Client: A phenylalanine on an exposed helix of this acyltransferase sits ringed by binder side chains. The target sequence is: MRKLKYFICLILYYFIARHMPASDAPYSLGAKRIRGFLCKRIFKGAGENINIEHGVFFASGRDIQIGNNSGIGLNCRVMGPLSIGDDVMMGPDVMIFTQNHKNDRLDIPMRLQTDPKNPVTIGDDVWIAARAIILPGVTVHKGAIVGAGAIVTKDVPEYAVVGGNPARILRYRND
The starting minibinder is: SDDELFLKIFGYAYDLAEKSGESSPEQLAEWKEAIRTGDAEAIARLIEAVADNPKLRKQVLEYLARRA

A model of the two together, with the target as the first chain:
């Protein structure tokens, strides 16, 4: 029963809800609510007032947890295990990865070498701007800002503003 | 039963993906095993592959509508 309900929600999401209009489109009324309703039944955990935008891909979603008043932006691709806190803003086209291929064996193709998954954690009140990429195992701490197009290879400290490729600390919000 | 409905839905999606010719033999074998075992990650990859093909997506939606 629970297993079938999960897969029905997953089908409805990927076949229908993911393709429904973006929240800023004239005909989008209800699409946000439908995507949110389905994701609450797909994700490991979901808070209140979540916004899963048009085109978001999250694979199975079973290892994704998202807090209150948080969103995943237009056409984002996010992999679990992923924990998103409260009041998180995520811009369009963000990518979050949780697994790499190993490359230390030279005698077999890299496609046959995999690492275990390494979770990503997004703290409360984080803003991840458009087209940022977050690599496996990164923690973006409370109140941080990840600048547009940033490639985040290391943890981002509380209230830090980072940018660039690889991302570097540009300033702190309280500076 | 719930198991029979599960196999029918995802069996149909698998058949469509196989007929499309767009998936490798390795990928198809992974999906067939996933349907048998209920592996959520592999089933999600199958769902995405079918849903991203407009023709296959339409066919699956029509199938589901007839069974509702």
């Amino acid at each position: 029963m629970r297993k079938l309900k999960y897969f029905i929600c997953l089908i409805l999401y990927y076949f229908i809800a993911r393709h429904m209009p973006a929240s800023d489109a004239p005909y989008s009324l209800g699409a946000k609510r439908i995507r949110g309703f389905l994701c609450k039944r797909i994700f490991k955990g979901a808070g209140e007032n979540i916004n899963i935008e048009h085109g978001v891909f999250f694979a199975s979603g079973r290892d994704i947890q998202i807090g209150n008043n948080s969103g995943i932006g237009l056409n984002c691709r996010v992999m679990g295990p992923l924990s998103i806190g409260d009041d998180v803003m995520m811009g369009p086209d963000v990518m979050i990865f949780t697994q790499n291929h190993k490359n230390d064996r030279l005698d077999i193709p890299m496609r046959l070498q995999t690492d275990p998954k390494n979770p990503v954690t997004i703290g409360d009140d984080v803003w991840i701007a458009a087209r940022a990429i977050i690599l496996p195992g990164v923690t973006v701490h409370k109140g941080a800002i990840v600048g547009a197009g940033a490639i985040v290879t290391k943890d981002v400290p509380e209230y830090a503003v980072v940018g660039g490729n690889p991302a570097r600390i540009l300033r702190y919000r309280n500076d | 039963s719930d198991d029979e409905l599960f196999l029918k839905i995802f069996g149909y999606a698998y058949d469509l993906a196989e007929k499309s010719g767009e998936s490798s033999p390795e990928q198809l074998a992974e999906w067939k095993e996933a349907i048998r075992t209920g592996d959520a990650e592999a089933i999600a990859r199958l769902i995405e592959a079918v849903a991203d093909n407009p023709k296959l997506r339409k066919q699956v939606l029509e199938y589901l509508a007839r069974r509702a």
How do they fit together?

Consultant: That is target F15, surrounded by binder I47, V50, A51, R57, V60 and L61. Binder helices 1, 3 and 4 cover the hydrophobic target helix, while helix 3 also reaches target loop residues F57, A59, S60 and R77. All structures and binding effects here are computed and would need testing at the bench.

Client: What does A44E/I47T/R57K do?

Consultant: It is expected to reduce affinity. Originally, binder A44 lies against target A59 and S60, I47 nestles among L10, I11, Y14 and F15, and R57 hydrogen-bonds to the F15 backbone. The mutant cannot be placed reliably, perhaps because polar groups intrude on close nonpolar packing.

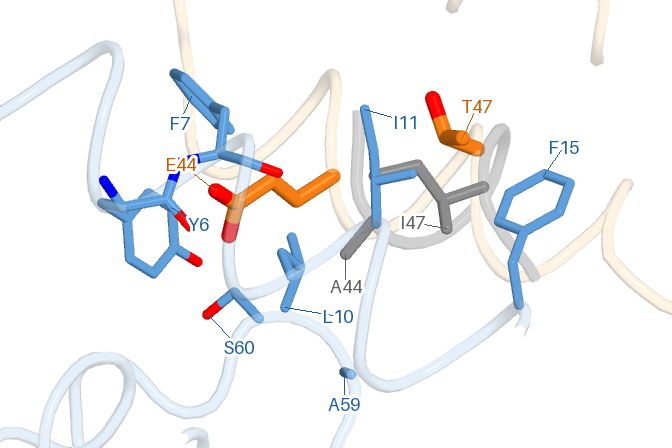
A44E and I47T are overlaid on the earlier pose near target L10, I11, F15 and A59, with old side chains gray, new ones orange and target residues blue. Here and below, any dashes link polar atoms that lie close in one sampled model; a bond that most other predictions lack is treated as absent in the text.

Client: And E41D/D52N/Q59M?

Consultant: Predicted affinity holds steady. Binder D41 adds a hydrogen bond to the target S60 backbone and a salt bridge to K117, while N52 gives up the bridge to target R18, which binder E48 picks up. These shifts may cancel. Position 59 makes no lasting contact either way.

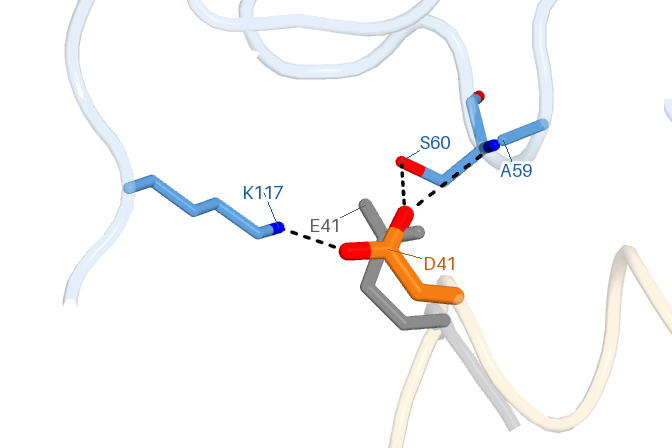
E41D is shown with target A59, S60 and K117.

Client: What about A40E/R57S/V60L?

Consultant: Little change in affinity is expected. Binder E40 adds contact with target R62, S57 loses the hydrogen bond to F15, and L60 touches F15 as valine does. Binder E48 also loses its bridge to target R77.

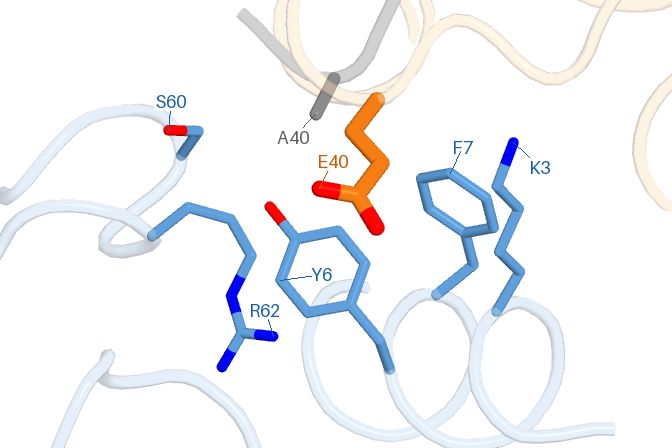
A40E appears beside target Y6, F7 and R62.

Client: And A40Y alone?

Consultant: Affinity is predicted to stay level. Tyrosine keeps alanine's contacts with target Y6 and F7 and reaches R62, suggesting spare room but little reward for filling it.

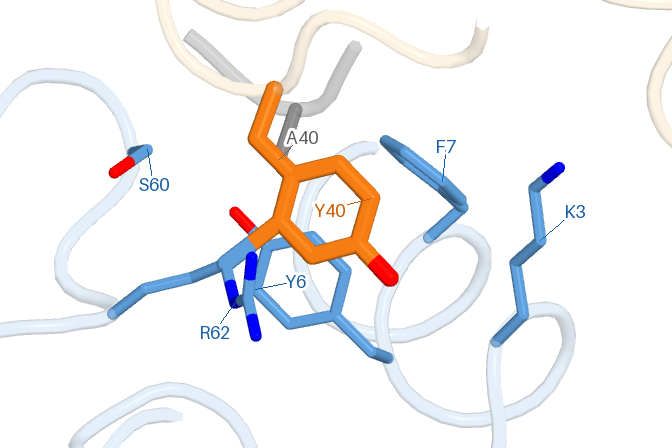
A40Y is drawn with target Y6, F7 and R62.

Client: How does A40K/I43L/A51W fare?

Consultant: Expect reduced affinity. No dependable binding arrangement emerges. Binder A51 sits against target Y14 and F15, where tryptophan may be too bulky, although the other substitutions, both beside target F7, could contribute.

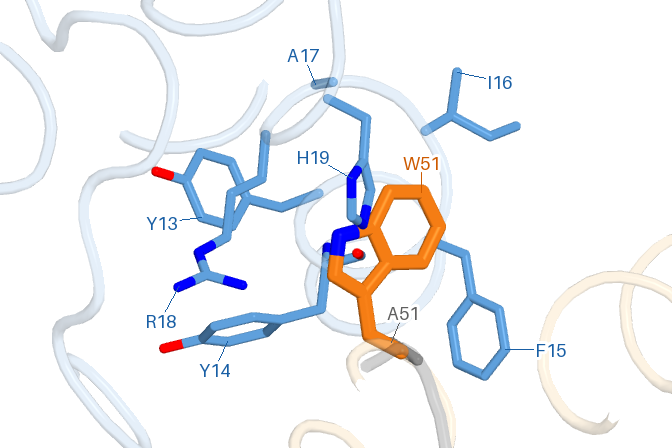
A51W is superimposed on the earlier pose near target Y14, F15, R18 and H19.

Client: What of D2A/E41K/I43Y?

Consultant: Modelled affinity falls. The original residues touch target L4, S60 and F7, respectively, and the mutant's placement is uncertain. Lysine might be repelled by target K117, but no substitution is isolated.

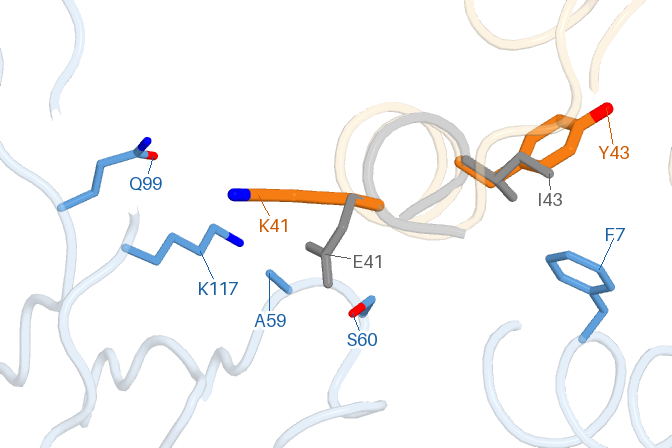
E41K and I43Y appear with target F7, S60 and K117.

Client: And E41T/I43D/A51D?

Consultant: No appreciable shift in affinity is predicted. Binder T41 loses the hydrogen bond to target S60, D43 trades F7 packing for a salt bridge to R2, and D51 bonds with R18 and H19. These polar gains may offset the losses, which include binder D52's bridge and R57's hydrogen bond.

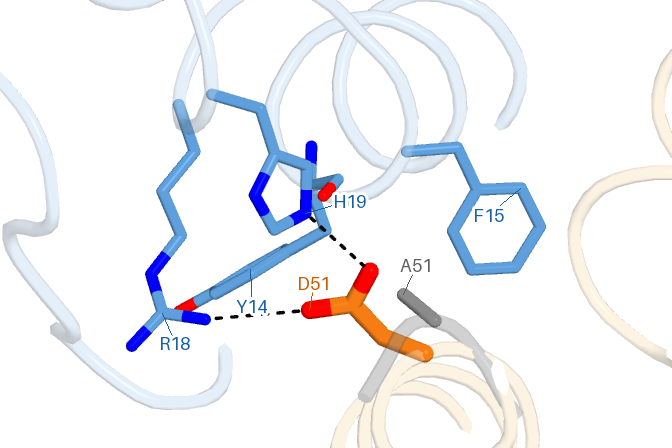
A51D is shown among target Y14, F15, R18 and H19.

Client: What does E41D/A42G/I47M do?

Consultant: It is expected to enhance affinity greatly, and replaces the start as the current lead. Binder M47 touches the same target residues as isoleucine, L10, I11, Y14 and F15, but its flexible, unbranched chain may fit them better. D41 again engages the target S60 backbone and K117, while position 42 stays off the interface. Binder helix 1 gains contacts with target K3, I8 and I11. E41D's earlier appearance in a neutral mutant hints at a role for methionine, but the credit cannot be separated.

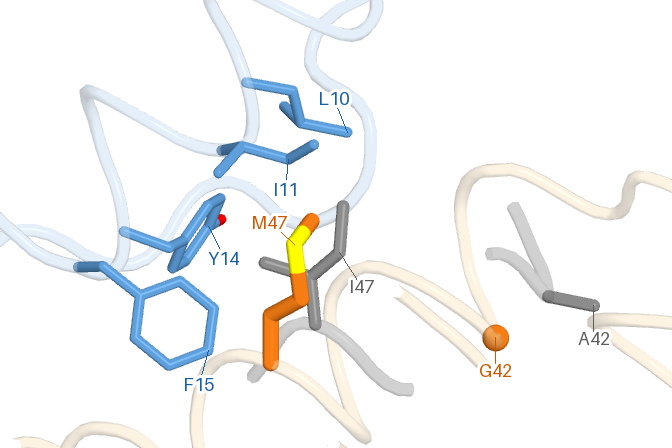
I47M and A42G are drawn with target L10, I11, Y14 and F15.

Client: On that background, what about D3E/A44E/D52K?

Consultant: A large loss of affinity is expected, with no reliable placement. In the current lead, binder D3 and D52 pair with target K3 and R18, and A44 lies against Y14 and A59. Lysine probably repels R18, and glutamate may crowd alanine's niche.

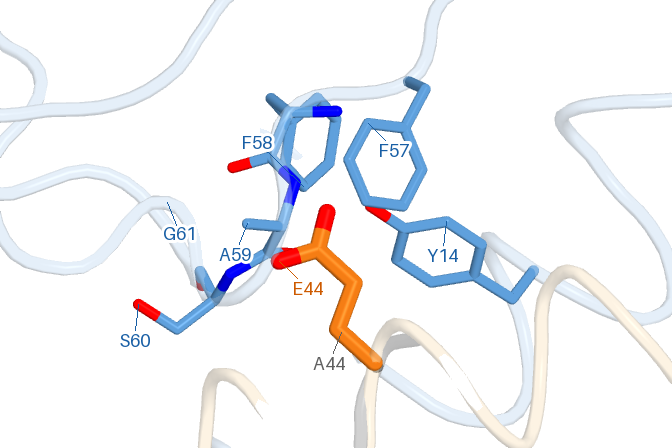
A44E is overlaid on the earlier pose near target Y14, F57, A59 and S60.

Client: And A40H/E48I/L61M?

Consultant: This is expected to reduce affinity sharply. Binder I48 still touches target Y14 and F57 but cannot replace glutamate's salt bridges to R18 and R77, a plausible cause. H40 and M61 broaden their contacts, yet binder helix 1 loses some with target K3 and I11.

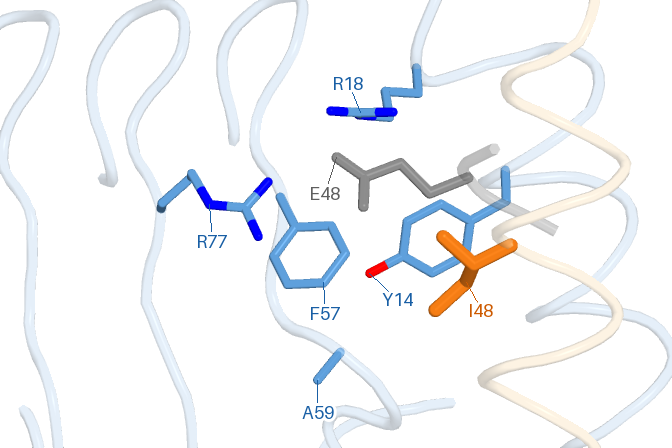
E48I appears with target Y14, R18, F57 and R77.

Client: How about R45W?

Consultant: Computed affinity is essentially unchanged. Tryptophan extends the contact from target F57 to R77 and M79, while binder D3 loses its bridge to target K3. Covering more surface brings no evident net benefit.

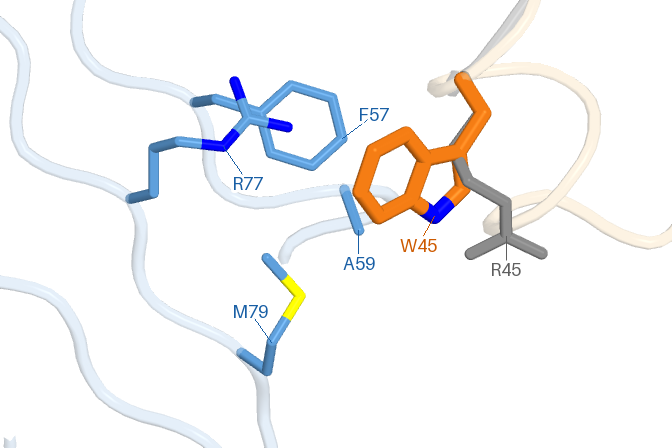
R45W is shown beside target F57, R77 and M79.

Client: And R57E?

Consultant: It is expected to reduce affinity. Binder R57 lies against target F15 and H19 and donates a hydrogen bond to the F15 backbone. Glutamate bonds to H19 instead, which apparently does not make up for that packing and backbone bond. Binder A51 also loses its backbone bond to H19, though D52 gains a bond there.

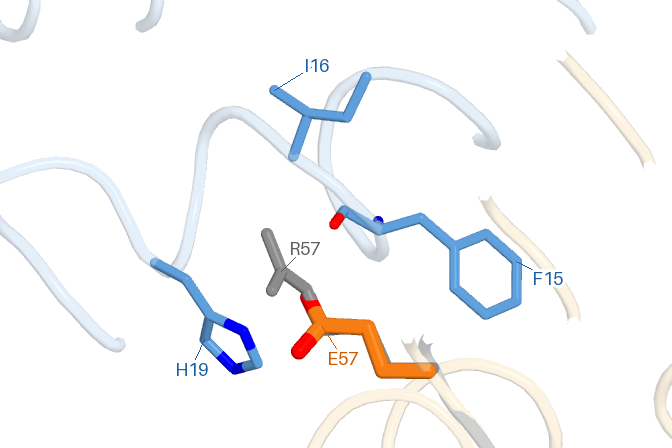
R57E is drawn with target F15, I16 and H19.

Client: What happens with E48W/A51L/V60H?

Consultant: Predicted affinity drops steeply, and the complex has no trustworthy arrangement. Tryptophan removes the charge that pairs with target R18 and R77, while leucine and histidine may crowd target F15.

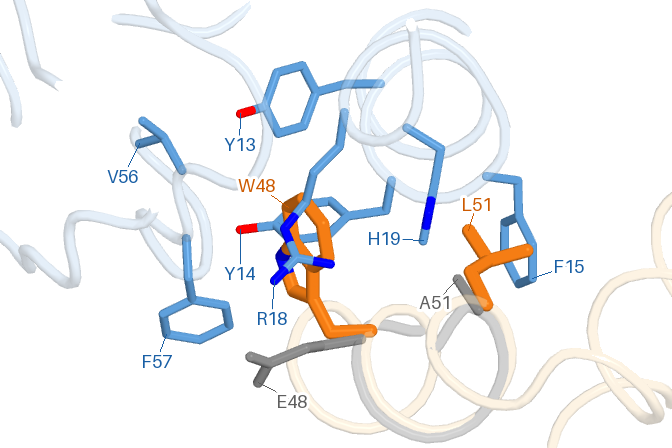
E48W and A51L are superimposed on the earlier pose near target Y14, F15, R18 and F57.

Client: And K19R?

Consultant: No real effect on affinity is expected. Neither side chain at this helix 1 position makes sustained contact with the target.

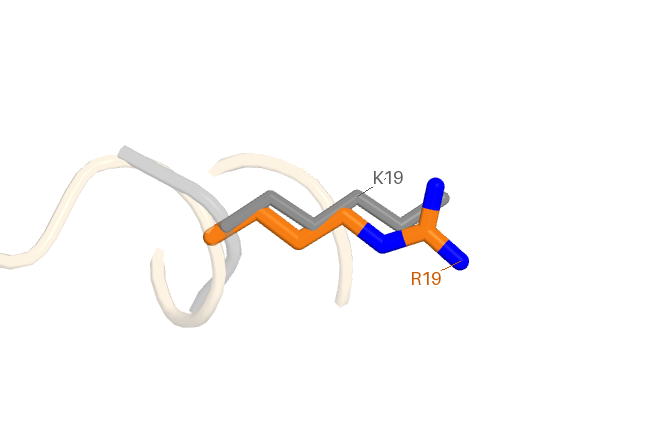
K19R is shown with no target residue near enough to draw.

Client: What about L61K?

Consultant: Modelled affinity stays about the same. Leucine rests on target I16, whereas lysine only grazes F15 and I16. Binder R57 loses its hydrogen bond, but binder L64 gains contact with target I11, possibly compensating.

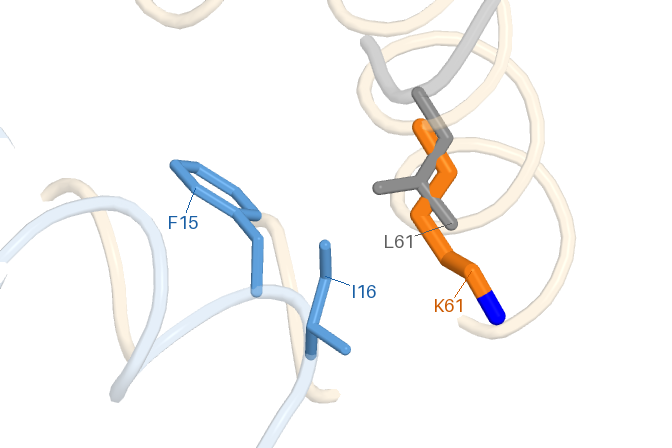
L61K appears beside target F15 and I16.

Client: And D2S/A44I/E48D?

Consultant: Much lower affinity is predicted, with no convincing placement. Isoleucine may overfill the space by target Y14 and A59, and aspartate may be too short to bridge R18 and R77. Altering binder D2, beside target L4, could also matter.

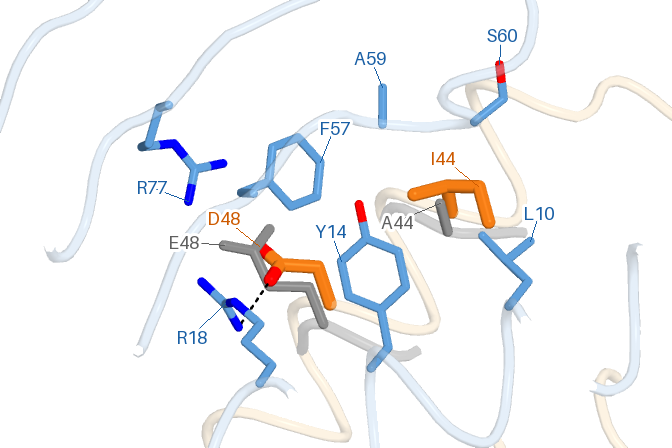
A44I and E48D are overlaid on the earlier pose near target Y14, R18, A59 and R77.

Client: What does F6L do?

Consultant: It is expected to enhance affinity, and the mutant becomes the current lead. On helix 1, leucine keeps contact with target L4 and F7 but gives up I8 and I11, while binder A40 regains F7. The smaller side chain may let the helices settle better, though the contacts alone do not explain the gain.

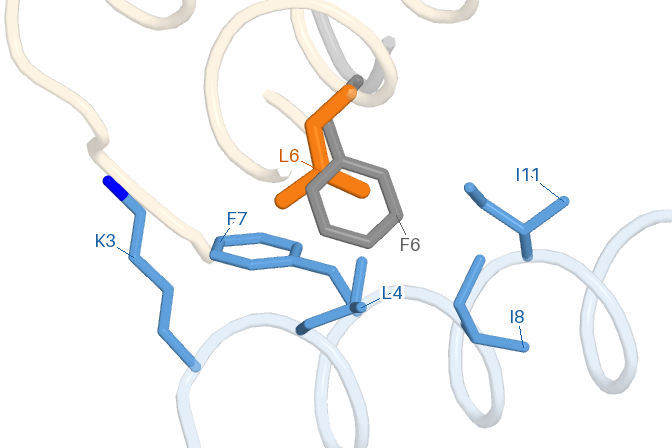
F6L is drawn with target L4, F7, I8 and I11.

Client: Which design ranks highest overall?

Consultant: The one carrying F6L/E41D/A42G/I47M, with predicted affinity far above the start. Its sequence is: SDDELLLKIFGYAYDLAEKSGESSPEQLAEWKEAIRTGDADGIARLMEAVADNPKLRKQVLEYLARRA

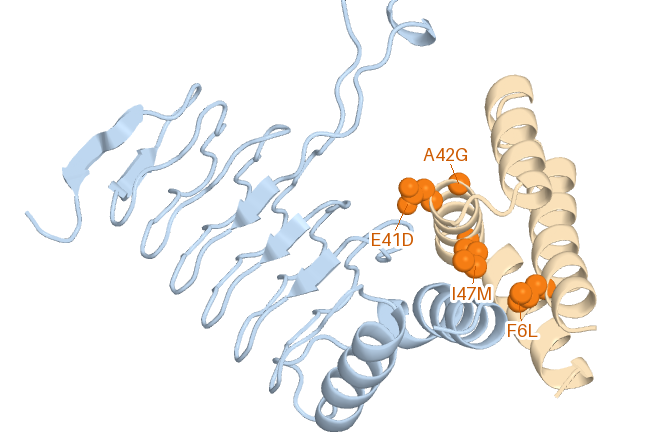
The final complex shows the target in pale blue and the binder in pale orange, with side chains that differ from the start as orange spheres.

Client: So what does this target want from a binder?

Consultant: The predictions favor nonpolar cover for its exposed helix, with binder L6 against target L4 and F7, M47 among L10, I11, Y14 and F15, and V50 and V60 on F15. Around that core they favor polar anchors: binder E48 between target R18 and R77, D41 at S60 and K117, and R57 on the F15 backbone. The support for M47 and D41 comes jointly, alongside G42.

They disfavor glutamate at binder position 57 and, judging only from combined substitutions, enlarging A44, putting threonine at 47, shortening or neutralizing E48, placing bulky hydrophobes at 51 or reversing the charge at 52. Binder positions 19, 40, 45 and 61 each accept a single substitution with little predicted effect.